# Fitting a nanobody to a DUF7793 domain

A surface that mixes methionines, leucines and aromatic rings with charged side chains poses a chemical problem: a binder has to cover nonpolar groups without leaving polar ones buried and unpaired. Here that surface belonged to a DUF7793 domain-containing protein from Ignavibacteriota, and the binder was a nanobody (VHH). All structures were predicted and all outcomes inferred from them, with nothing measured.

Target sequence: MDDLNSKQPKLETDFATLEIDDDGIIHVKGKEGADVTKKDFKLLENWLTKLNLKKQIIFADRSQSYSHTFDAQKMLMNKKDITALAMFVTTPVKLELAEMAKDVYLRNFPVKVFTDKKEAIEWLRTFL

Starting design: QVQLQESGGGLVQAGGSLRLSCVASGRDFSEDQMVWFRQAPGKERKFVAAILATKTSYAESVKGRFTISRDNAKNTVHLQMNSLKPEDTAVYYCHSENFLFFAEYWGKGTQVTVSS

Numbering runs sequentially along each chain, without an antibody scheme. All mutations were in the binder.

## The three binder loops

With A50→Q, L52→M and S57→P in CDR2 and F99→E in CDR3, the binder was predicted to hold the target less firmly. Neither this variant nor the starting design could be placed reliably on the target, so contacts could not explain the decline.

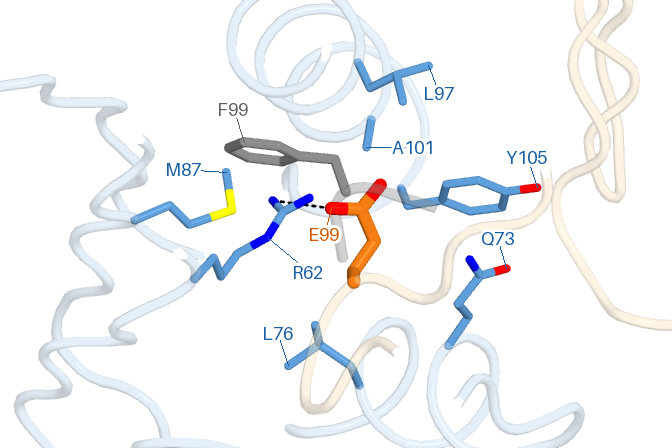
F99→E near target R62, M87 and Y105, with the old side chain gray, the new one orange and target residues blue. Dashes in these pictures mark polar contacts in a single prediction; a bond that most other predictions lack is treated as absent in the text.

Our calculations indicated that F99→Y was neutral toward complex formation. Adding a hydroxyl to the ring left the binding mode unresolved.

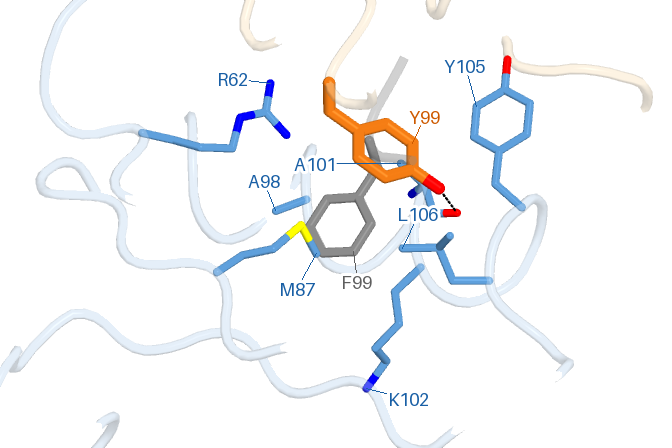
F99→Y near target M87, A101 and Y105.

If T56→N was made in CDR2, binding was expected to be comparable. One small polar side chain replaced another, and the binder's placement stayed uncertain.

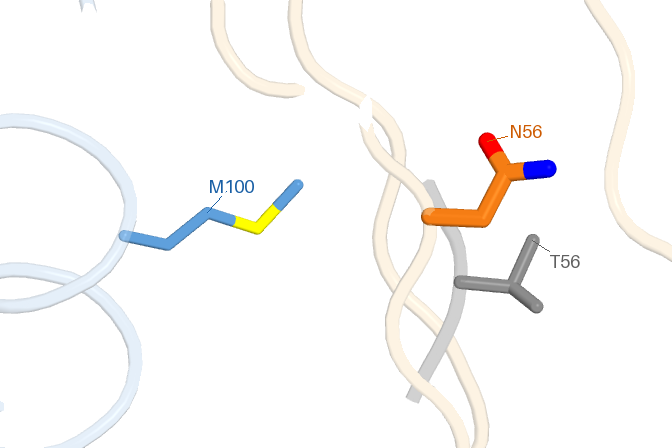
T56→N beside target M100.

Predicted binding, given F99→L, stayed level. Without a dependable model of the complex, this exchange of an aromatic for an aliphatic group said little about what the position needed.

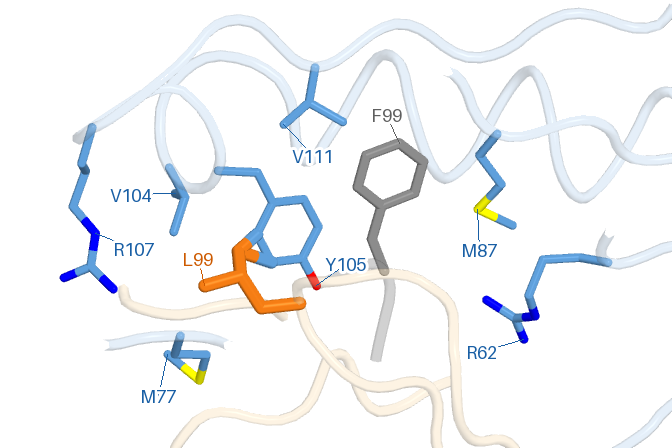
F99→L near target M77, M87 and Y105.

R27→Y in CDR1, combined with A103→I, E104→L and Y105→R in CDR3, was computed to be neutral for binding. No convincing arrangement emerged, and the starting sequence remained the best design so far.

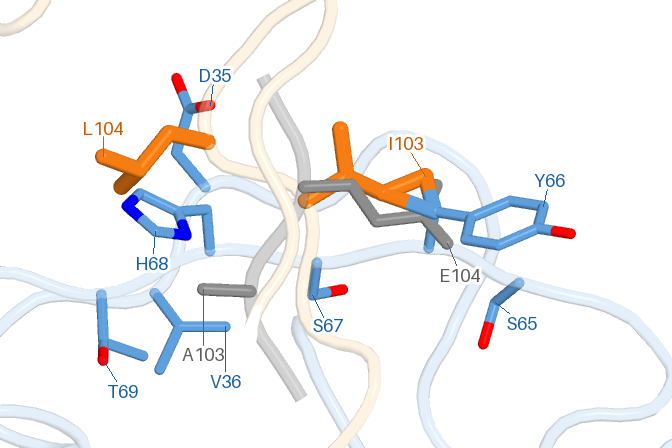
E104→L and A103→I near target Y66, S67 and H68, with the old binder laid onto the new pose.

## CDR2 and the helix around target M100

With S57→L, the modelled binder held the target more firmly. It now had a defined position, in which L57 grazed target E96, L97 and M100. Leucine may have suited this partly nonpolar stretch of helix, although such light contact hardly explained the gain. The mutation was carried forward.

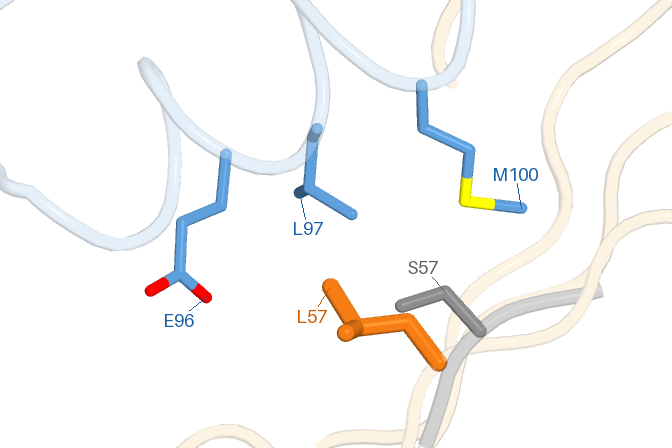
S57→L near target E96, L97 and M100.

Our calculations indicated that K55→R and T56→I in CDR2, together with L100→F and F102→L in CDR3, favored complex formation. R55 kept the lysine's packing against target M100 and added a hydrogen bond to that residue's backbone and a salt bridge to target D103, as arginine's broad guanidinium group can serve several partners. I56, like the threonine, only brushed target M100.

In CDR3, F100 retained the leucine's contacts with target M87 and V111, and its larger ring also reached target A98, A101 and Y105. F102 had rested against target R62, H68 and M87, whereas L102 exchanged R62 for L76 and formed backbone hydrogen bonds with H68. Elsewhere, binder L52 left target M100, binder N98 lost a hydrogen bond to target Q73, and binder Y105 left target S67. All four mutations were kept, though none could be credited alone.

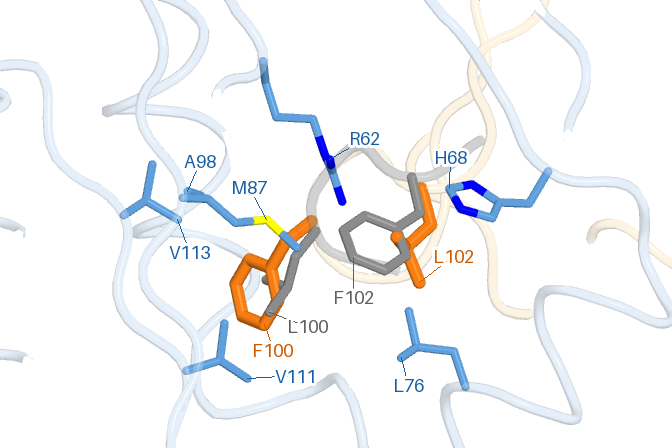
F102→L and L100→F near target H68, L76, M87 and V111.

## CDR3 and the CDR2 flank

If F101→G was made, binding was expected to be better. The phenylalanine had lain against target V89 and K94. Glycine gave up that packing, and its backbone hydrogen-bonded to target R62. Binder A50, L52 and L57 also settled against target M100, while binder Q33 lost contact with it. Glycine's small size and backbone freedom plausibly let the loop seat differently. This became the best design so far.

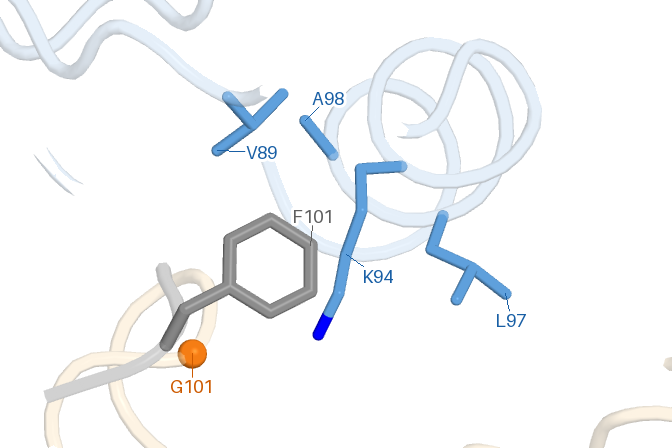
F101→G near target V89, K94, L97 and A98.

Computed binding, given the reversion L57→S, stayed level. Serine only skimmed target M100, where leucine had packed, and binder F99 and L102 both lost contact with target Q73. The leucine that had helped earlier seemed dispensable once other contacts were established, but the reversion was not adopted here.

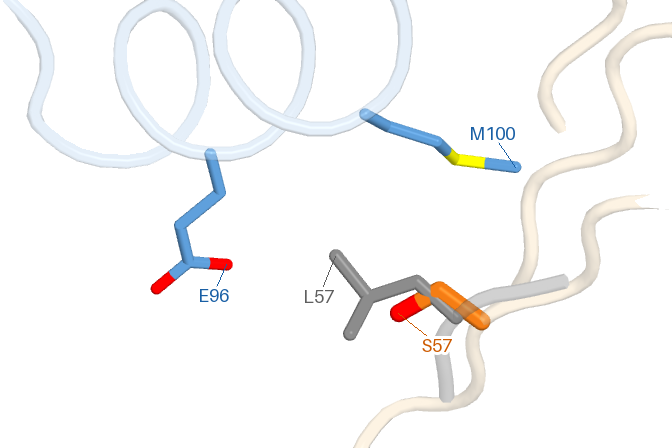
L57→S near target E96 and M100.

Together, N98→D, F99→V and F100→L were predicted to be strongly unfavorable for binding. N98 had touched target Q73 and Y105. F99 had sat among target Q73, M77, M87, Y105, R107, F109 and V111, a largely hydrophobic surface that binder F100 partly shared. The variant could not be placed reliably. Smaller side chains probably covered that surface poorly, though the new charge might also have contributed.

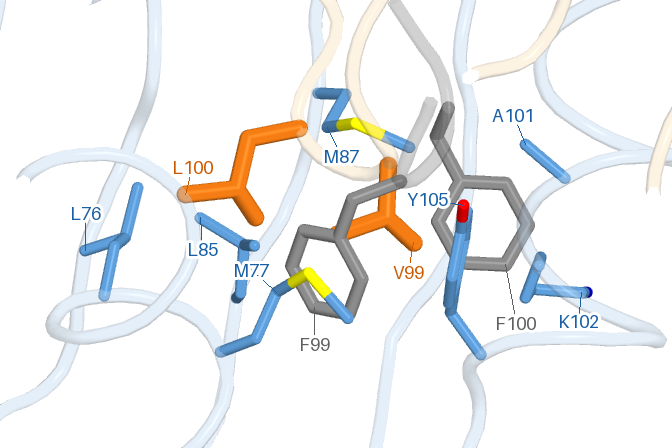
F99→V and F100→L near target M77, M87 and Y105.

With E97→Y, F99→A, G101→R and Y105→K, the binder was predicted to hold the target far less firmly. The mutations removed the acid that had paired with target K94, stripped away the ring at position 99 and put a long cation where glycine had bonded to target R62. Any of these could have accounted for the loss of a defined binding mode. Binder Y105 had made only glancing contact with target H68, T69 and F70.

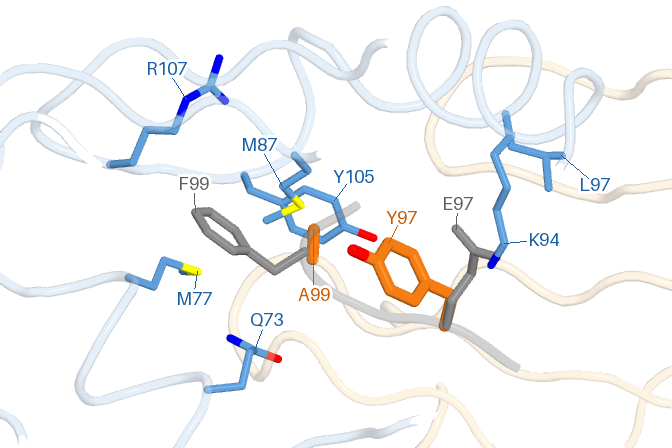
F99→A and E97→Y, laid onto the earlier design's pose, near target M77, M87 and K94.

Our calculations indicated that L52→F, I56→N and G101→A greatly disfavored complex formation. L52 had fitted against target M100, A101 and V104, while I56 had scarcely reached the target. Phenylalanine might have crowded the helix, or even a methyl group at position 101 might have disturbed the backbone bond to target R62. The resulting model was too uncertain to distinguish these explanations.

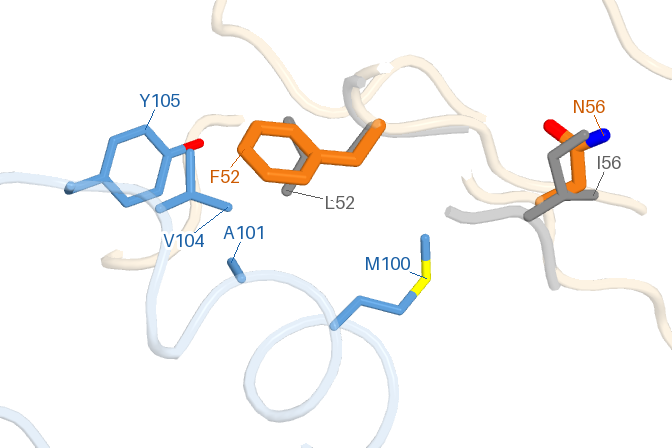
L52→F and I56→N, laid onto the earlier design's pose, near target M100, A101 and V104.

If R27→N, G101→A and L102→P were made, binding was expected to be much poorer. R27 had leaned on target F70, and L102 had combined backbone bonds to target H68 with packing against target H68, Q73 and L76. Proline lacks an amide hydrogen and restricts the backbone, so it probably suited that pairing badly. This variant also lacked a reliable placement, and G101→A, shared with the previous one, was again a possible cause.

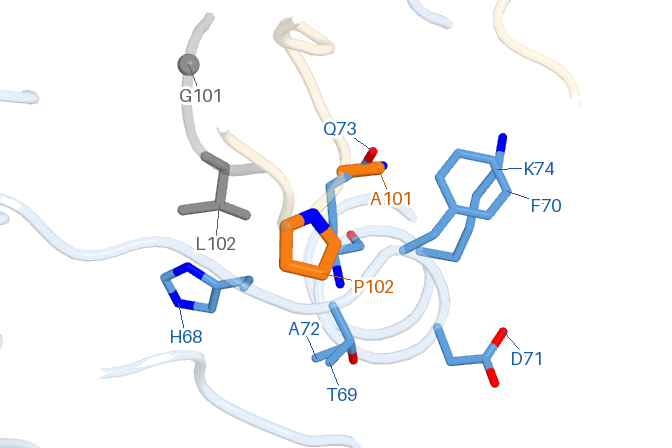
L102→P and G101→A, laid onto the earlier design's pose, near target H68, F70 and Q73.

Predicted binding, given I56→Y, E97→L and F99→H, dropped sharply. Position 56 had been peripheral, but leucine could not preserve the salt bridge to target K94, and histidine offered a smaller, more polar ring to the surface around target M77 and M87. Either loss might explain why the binder no longer had a clear position. The design made by F101→G remained the best design so far.

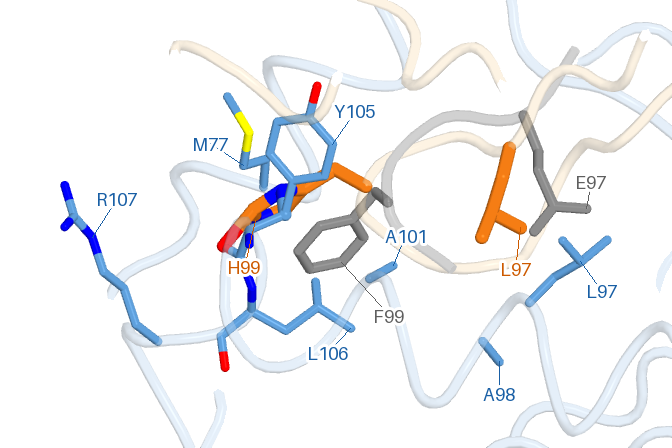
F99→H and E97→L near target M77, L97 and Y105.

## The surface around target V104 and Y105

A53→L in CDR2 was computed to be neutral for binding. Alanine had made no consistent contact, whereas leucine reached target V104, and binder E31 gained a backbone hydrogen bond to target Y105. The extra contacts brought no clear benefit, and the mutation was set aside.

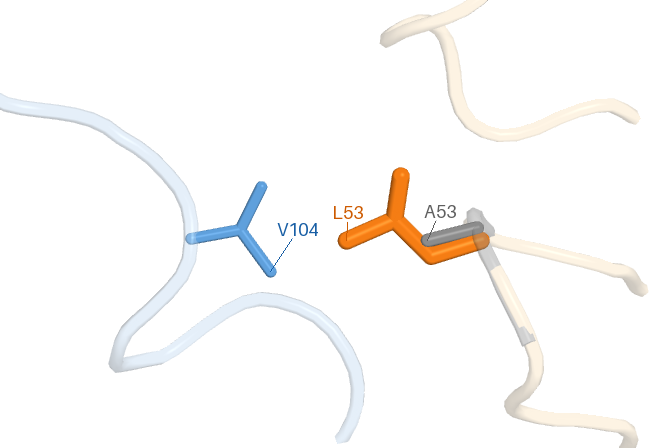
A53→L beside target V104.

With E31→Q, L57→S and F99→W, the modelled binder held the target more firmly. In CDR1, E31 had only brushed target K74 and Y105, while Q31 made a backbone hydrogen bond to the latter. W99 kept all the phenylalanine's partners, reached target L85 and hydrogen-bonded to the backbone of target L106, consistent with indole offering both a wider surface and an NH donor. S57 again loosened contact with target M100. Binder L52 shifted from target M100 to target Y105, which binder N98 no longer touched. The contacts suggested a role for tryptophan, but its effect was not isolated, and all three mutations were kept.

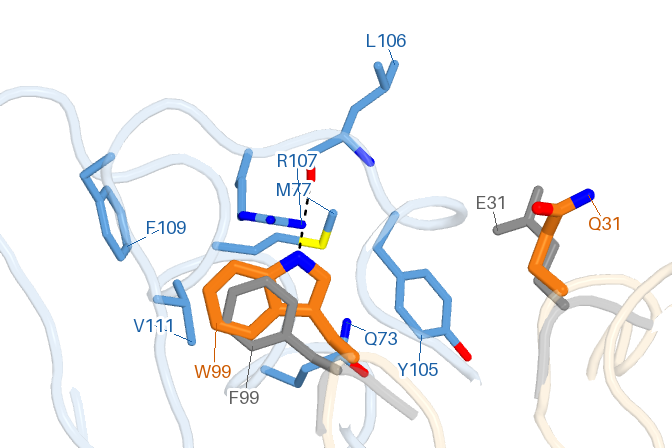
F99→W and E31→Q near target M77, Y105, L106 and F109.

## The interface as a whole

That variant was the best overall, with a confidently modelled interface and far better predicted binding than the start. It carried E31→Q, K55→R, T56→I, F99→W, L100→F, F101→G and F102→L.

Final design: QVQLQESGGGLVQAGGSLRLSCVASGRDFSQDQMVWFRQAPGKERKFVAAILATRISYAESVKGRFTISRDNAKNTVHLQMNSLKPEDTAVYYCHSENWFGLAEYWGKGTQVTVSS

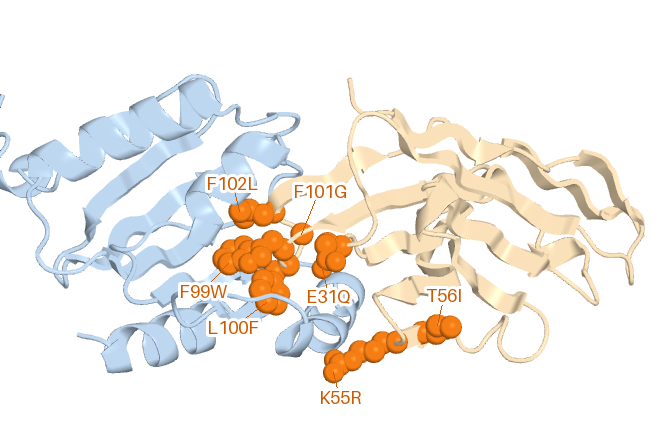
The final complex, with the target pale blue, the binder pale orange and side chains that differ from the start as orange spheres.

The predictions favored an interface centered on CDR3: large aromatics at binder positions 99 and 100 against target M87, Y105 and V111, glycine at 101 beside target R62, and leucine at 102 with its backbone paired to target H68. Around this core, the favored design had acidic E97 and E104 facing target K94, basic R55 facing target D103, and aliphatic L52 against the target helix. Binder position 57 accepted serine or leucine once the core was in place.

The predictions argued against smaller or more polar residues at 99, a smaller residue at 100, a side chain at 101, proline at 102, more bulk at 52 and loss of the acid at 97, although each of these warnings rested mainly on variants with several mutations.